Designing a minibinder for a DNA polymerase delta zinc-finger domain protein

The target was a eukaryotic protein annotated as containing the C4-type zinc finger of DNA polymerase delta.

Target sequence: MKLRCSPMMMMMMMMKAVYLQMSHLSSLEERFSRLWTQCQRCQGSLHEDVLCTSRDCPIFYMRKKVQKDLNDQQRMVSRFGW

Starting binder sequence: PEKREEEIEKIIIAVISFLRIRLGVKSPSELPSALEKVIDILAEVAEGGLTEEEVKKLIKKYFPGLENSPEVVEEFVKFILFVFKELSQ

Predicted structure:
């Protein structure tokens, strides 16, 4: 096909994909941290681990979803040495 | 076939390893800004016409903290040239 995408262009495209993967990981880390802090405030202490498992709380579900996405994203980036 | 994609991925892993080990990128959160700089450097070098000294200036432009680390700048220049050599094959 006419896709003589130069090896340099292909490398830059692939590096931009890695950039996006790492940016997404950073965003998930930030979102998890904010939810964690929110649950700490609900418990009454910013210095202790979150123990709440209230199934009636939408923040609980959001925290679990973001935690799962964070774990999945960490696995995707592990090939780069982290 | 398209084994070129696999070879390019290996080069990208080497780029990230260089950033982690030589330039002190310690976490995934620091990598996006460093990668963006490397992409910009490679794009400028790919336009052609740069001498080795001009590449050193470009590296120092994007990574000003290396101004006092000439040995790291030299390693970076050699690494960039290696990348272009590997991509030409």
């Amino acid at each position: 096909m006419k896709l003589r995408c130069s090896p340099m262009m292909m490398m830059m495209m692939m590096m931009k994909a890695v950039y996006l993967q790492m940016s997404h990981l950073s965003s998930l880390e930030e979102r998890f941290s904010r939810l964690w802090t929110q649950c700490q405030r609900c418990q009454g202490s910013l210095h202790e681990d979150v123990l709440c498992t209230s199934r009636d709380c939408p923040i609980f579900y959001m925290r679990k979803k973001v935690q799962k996405d964070l774990n999945d994203q960490q696995r995707m980036v592990s090939r780069f040495g982290w | 076939p398209e084994k070129r994609e696999e070879e390019i991925e290996k080069i990208i892993i080497a780029v990230i390893s260089f950033l982690r080990i030589r330039l002190g990128v310690k976490s995934p959160s620091e990598l996006p800004s460093a990668l963006e700089k490397v992409i910009d450097i490679l794009a400028e070098v790919a336009e052609g016409g740069l001498t080795e000294e001009e590449v050193k200036k470009l590296i120092k432009k994007y990574f000003p903290g290396l101004e006092n680390s000439p040995e790291v700048v030299e390693e970076f220049v050699k690494f960039i040239l290696f990348v272009f050599k590997e991509l030409s094959q």

Every structure and outcome here came from prediction, and no affinity was measured.

We begin with L to F at position 87 of the binder, a variant predicted to bind more weakly than the starting design, our first reference. The leucine, in helix 4, had rested against the target's P7, M8 and M11. With phenylalanine, the complex could not be modelled reliably, so we can only suspect that the rigid ring fitted poorly in this design.

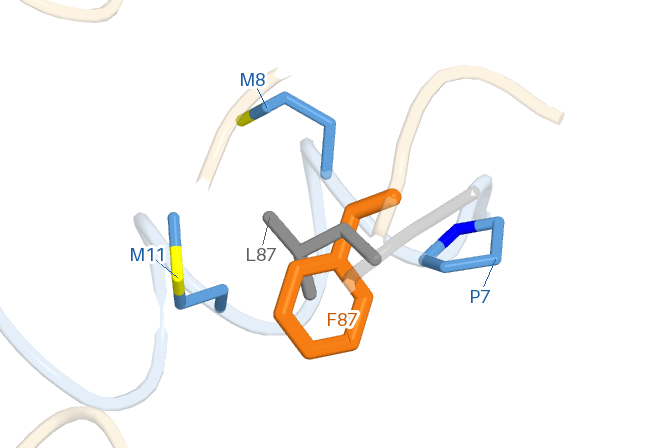
L to F at position 87 beside target P7, M8 and M11, with the old side chain gray, the new one orange and target residues blue. Each close-up shows one of several predicted models, with close polar atoms joined by dashes; the description keeps to bonds found in a majority of the models.

Trial 2 changed I to S at position 16, and the predicted interaction lost a great deal of strength. This isoleucine in helix 1 had leaned on the target's F80 and W82. The variant gave no trustworthy structure, but a small, polar serine would probably leave those aromatic rings poorly covered.

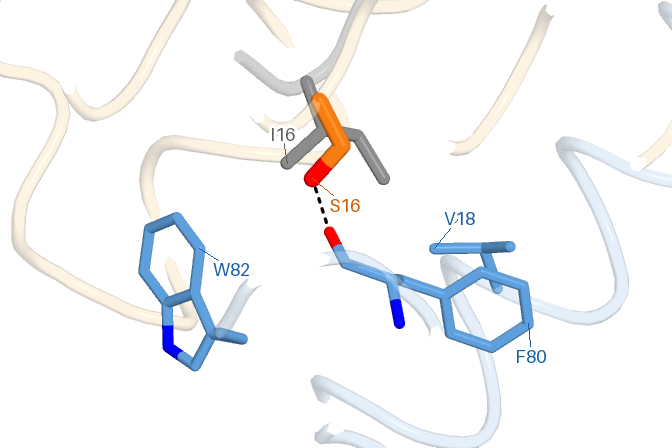
I to S at position 16, with target V18, F80 and W82.

Trial 3 combined P to S at position 28, V to I at position 73 and L to F at position 87. The predicted effect on affinity was beneficial, and all three were carried into a new reference.

At the start of helix 2, proline had lain against the target's L25 and W82. Serine kept L25, reached S26 and formed hydrogen bonds with E29 and W82. Position 73 had no lasting contact either way, while F87 kept the leucine's partners and added a backbone hydrogen bond with target M8. Elsewhere, binder E9 and I12 gained target F80, although binder K26 lost its hydrogen bond to W82. The serine's polar bonds are an attractive explanation, but it was never tested alone.

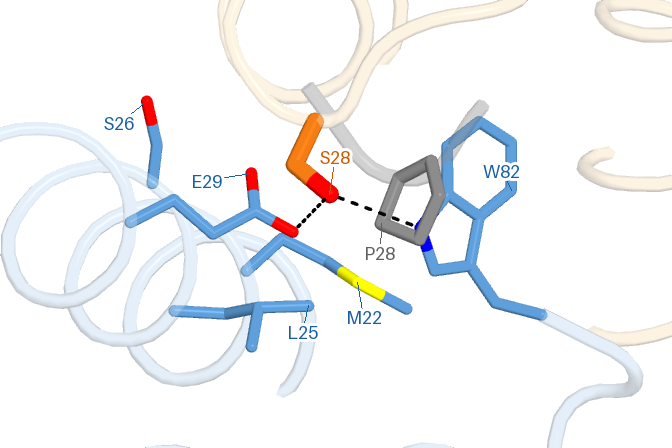
P to S at position 28, with target M22, L25, S26, E29 and W82.

Trial 4, R to M at position 4, had no appreciable effect on predicted binding, so the reference stayed. Both side chains met the target's P7, which suggests that the arginine's charge mattered little there.

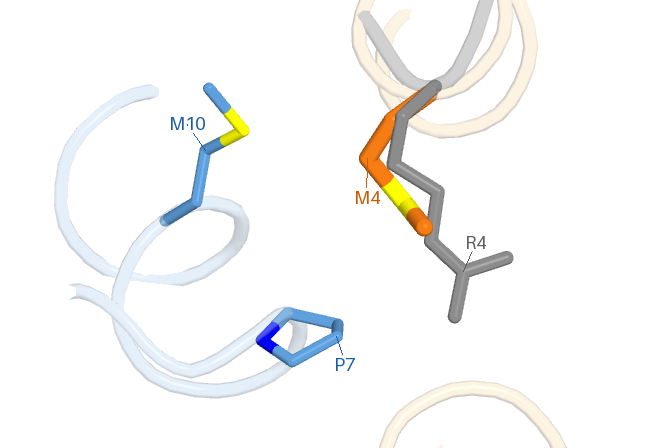
R to M at position 4, with target P7 and M10.

Trial 5 brought S to V at position 27, S to N at position 28 and V to L at position 83. The modelled association deteriorated sharply. In the reference, the binder's loop residue S27 grazed target W82, S28 made its hydrogen bonds, and V83 lay near target M11. The variant could not be placed with any certainty. Asparagine may have been too long to reproduce the serine's bonds, but either of the other mutations could have been responsible.

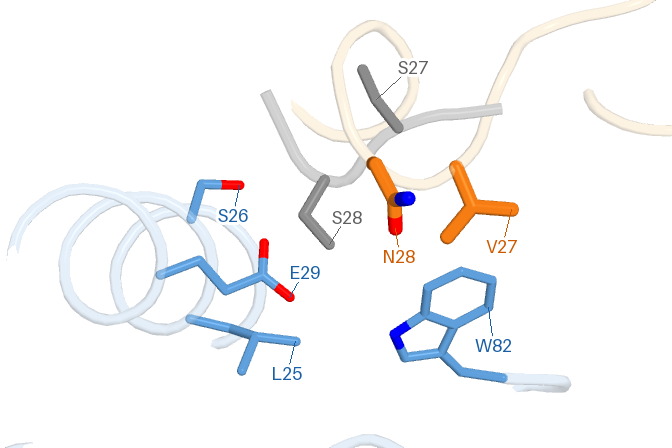
S to N at position 28 and S to V at position 27, with target L25, S26, E29 and W82.

Trial 6 paired R to M at position 4 with F to L at position 87. This variant was predicted to bind more tightly, and it became the reference. Methionine now reached the target's M10 as well as P7. Leucine held on to P7, M8 and M11 without the backbone hydrogen bond, and binder I12 traded target V18 for M11. Remember that the methionine alone had changed little, so the gain probably came from the leucine or from the pair together.

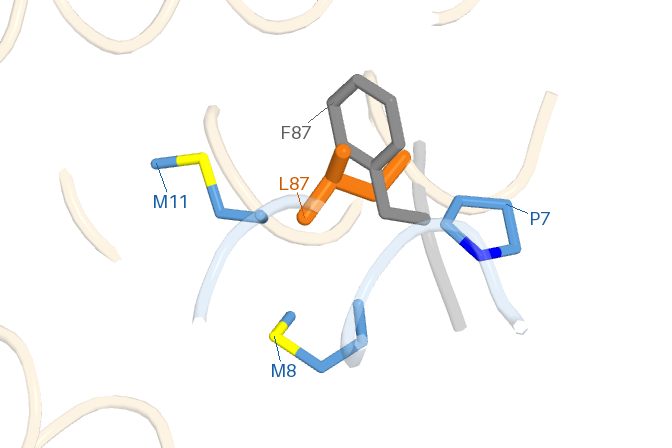
F to L at position 87, with target P7, M8 and M11.

In trial 7 we had M to A at position 4, S to G at position 28 and L to T at position 35. The interaction was computed to be far weaker than the reference's. Alanine fell out of reach of the target's P7 and M10. Glycine, with no hydroxyl, lost the hydrogen bonds to E29 and W82, and threonine touched Y19 where leucine had touched V18. Binder I16 also shifted from target W82 to M22. Shrinking all these side chains plausibly stripped away both polar anchoring and hydrophobic cover, though we cannot divide the blame.

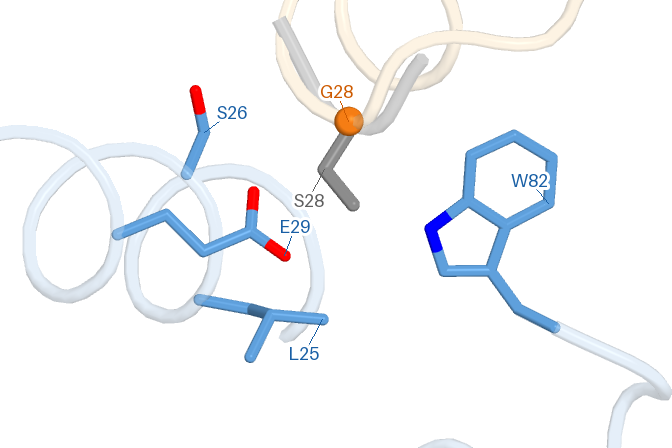
S to G at position 28, with target L25, S26, E29 and W82.

For trial 8, I to Y at position 11, no real effect on affinity was expected, and the mutation was left behind. Tyrosine met the target's M11 just as isoleucine had. Binder V83 picked up that methionine while I12 let it go, and binder L42 reached target M8. There seemed to be room for a ring, with little reward for it.

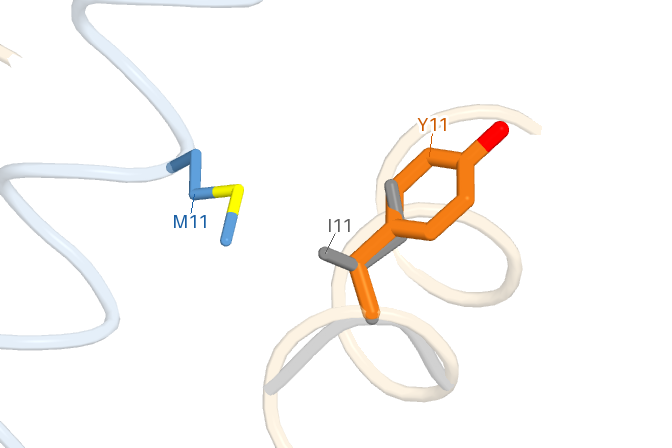
I to Y at position 11, with target M11.

Trial 9, E to M at position 5, was also neutral in the prediction and was not kept. Glutamate had lain against the target's M14, whereas methionine only brushed M10 and M14. Presumably a greasier side chain offered little because it was scarcely buried.

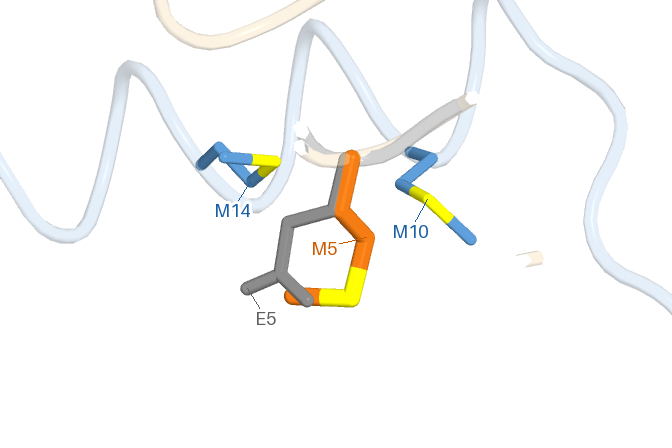
E to M at position 5, with target M10 and M14.

With trial 10, M to T at position 4 and S to R at position 29, the modelled association seemed to hold, and the reference was unchanged. Threonine gave up the target's P7 and M10, but binder K3 moved onto P7, perhaps compensating. Arginine merely skimmed target S26 and E30, without a salt bridge. Binder I12 and I16 lost touch with target F80 and W82, respectively, at no evident net cost.

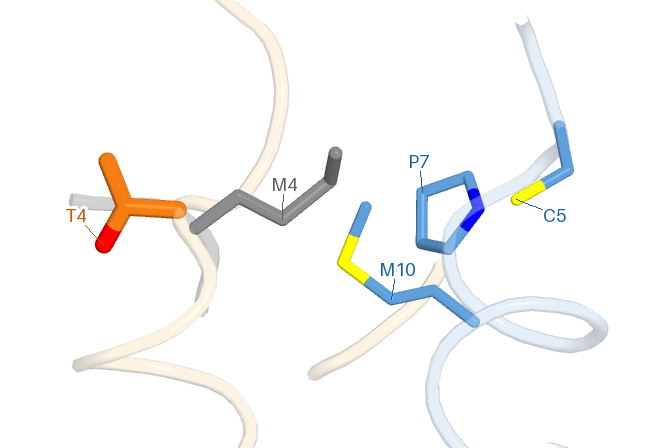
M to T at position 4, with target C5, P7 and M10.

Trial 11 changed E to S at position 36. Variant and reference were predicted to bind about equally, so glutamate stayed. Both residues sat against the target's Y19, suggesting that this contact needed neither length nor negative charge.

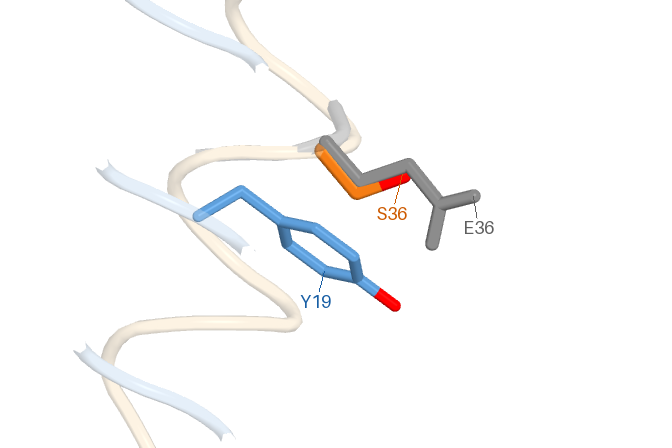
E to S at position 36, with target Y19.

Trial 12 changed P to A at position 32. The predicted interaction gained strength, and this became the reference. Proline in helix 2 had touched the target's Y19, M22 and S23, and alanine kept Y19 and M22. Binder L35 gained Y19, while I16 lost W82. Those exchanges alone hardly explain the gain. Alanine does supply the backbone NH that proline lacks, so a more regular helix may have settled better against the target.

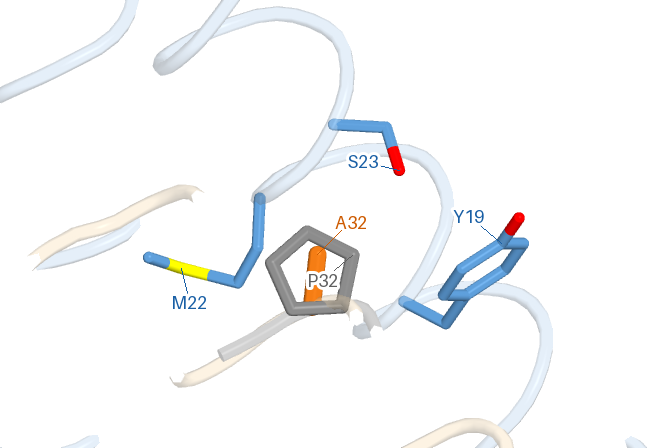
P to A at position 32, with target Y19, M22 and S23.

Trial 13 returned to L to F at position 87. The expected effect on affinity was negligible, and leucine was retained. Phenylalanine kept the target's P7 and M8 and restored the backbone hydrogen bond with M8, but lost M11, while binder I12 gained target V18. Notice that this same mutation was unfavorable in the starting design. Its effect apparently depended on the rest of the binder.

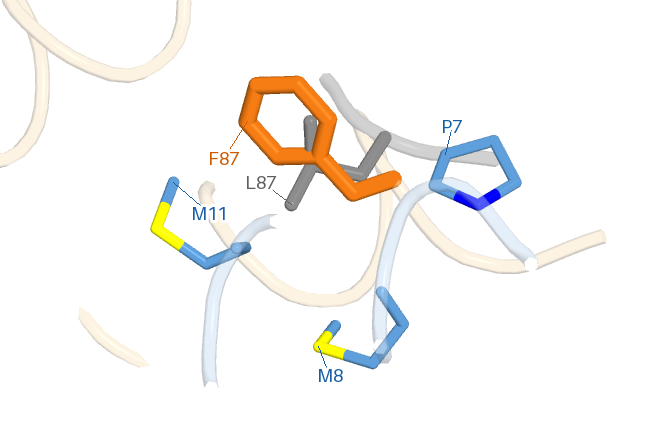
L to F at position 87, with target P7, M8 and M11.

Trial 14 combined R to K at position 20, S to N at position 33 and V to P at position 72. Together they left predicted binding about where it was, and none was adopted. Like arginine, lysine hydrogen-bonded to the backbone of the target's G81 and lay along W82. Positions 33 and 72 had no persistent contact with the target before or after.

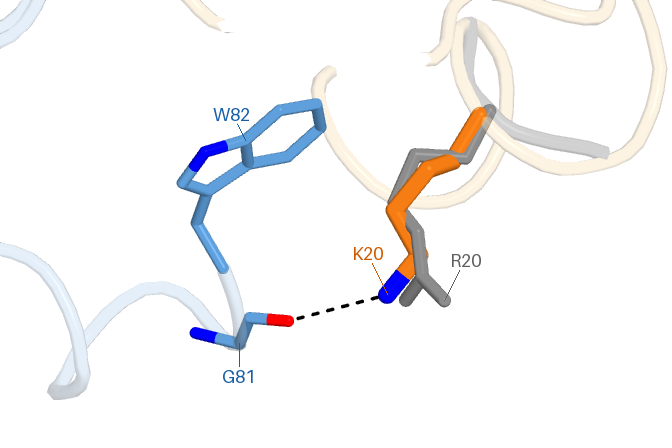
R to K at position 20, with target G81 and W82.

In trial 15, with R to K at position 20 alone, the modelled association again held steady, and arginine remained. The same contacts with the target's G81 and W82 survived. Either residue offers a long hydrocarbon stem for the ring and a charged tip for the backbone, which probably made them interchangeable.

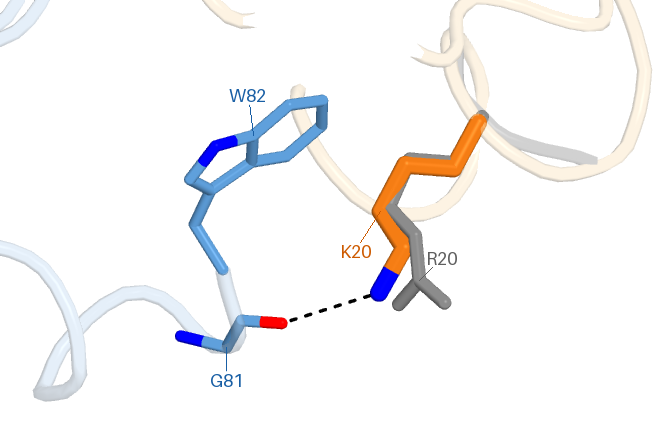
R to K at position 20 on its own, with target G81 and W82.

Trial 16 made K to E at position 26, E to R at position 36 and F to A at position 84. The variant was predicted to bind much like the reference, which it did not replace. Position 26 still only grazed the target's W82, and position 36 still met Y19, despite both charge reversals. Alanine gave up most of the phenylalanine's contact with target M8, but binder A46 reached that residue and may have made up for it.

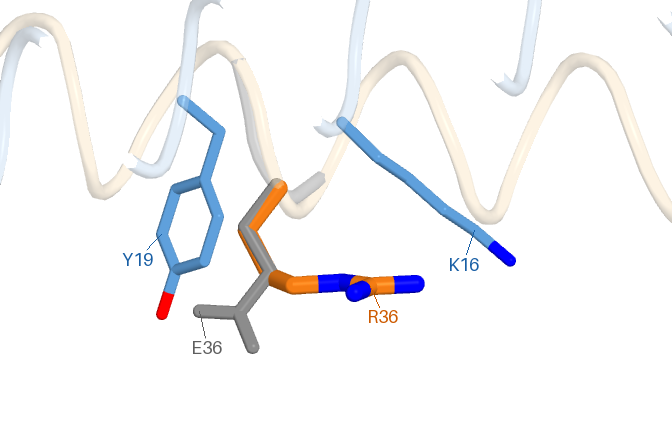
E to R at position 36, with target K16 and Y19.

Trial 17 brought E to Q at position 9, S to N at position 29 and L to M at position 87. The computed interaction kept roughly the strength of the reference, and these mutations were set aside. Glutamine replaced the salt bridge to the target's R79 with hydrogen bonds to its side chain and backbone, while staying against F80. Asparagine remained at the fringe by target S26, and methionine retained P7, M8 and M11. Similar chemistry seemed to do a similar job.

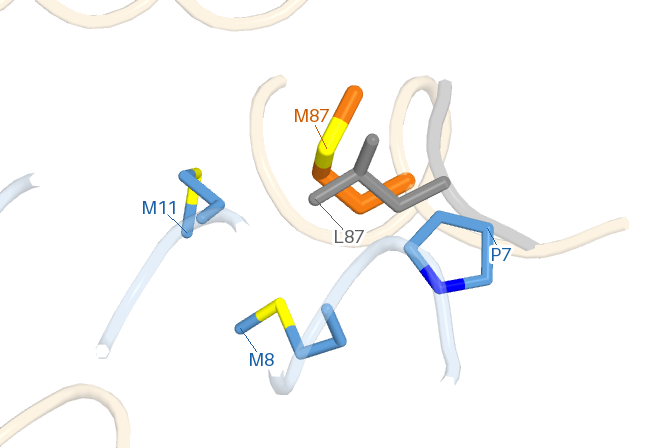
L to M at position 87, with target P7, M8 and M11.

So the best design was the one from trial 12. It carried R to M at position 4, P to S at position 28, P to A at position 32 and V to I at position 73. It was predicted to bind far better than the start, with a confidently modelled interface.

Final binder sequence: PEKMEEEIEKIIIAVISFLRIRLGVKSSSELASALEKVIDILAEVAEGGLTEEEVKKLIKKYFPGLENSPEVIEEFVKFILFVFKELSQ

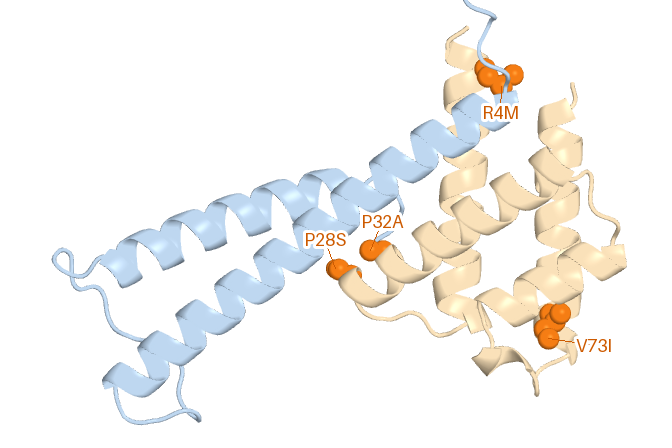
The whole final complex, with the target pale blue, the binder pale orange and the side chains that differ from the start as orange spheres.

What, then, did this target want? The predictions favored hydrophobic cover along its methionine-rich helix, supplied by binder I8, I11, I12, L31, L35, V38, I39, L42 and L87, although most of these were never varied. Leucine was the dependable choice at 87, where phenylalanine gave mixed results. At the target's tail, the models favored binder I13 and I16 against F80, a long basic residue at 20 for G81 and W82, and glutamate or glutamine at 9 for R79.

In helix 2, the predictions favored alanine over proline at 32, and serine at 28, bonded to the target's E29 and W82. Binder positions 4, 5, 26, 29 and 36 looked tolerant. The clearest thing to avoid was a small polar residue at 16. Replacing the serine at 28 also looked risky, as did shrinking the leucine at 35, with the caution that those losses in predicted binding came only alongside other mutations.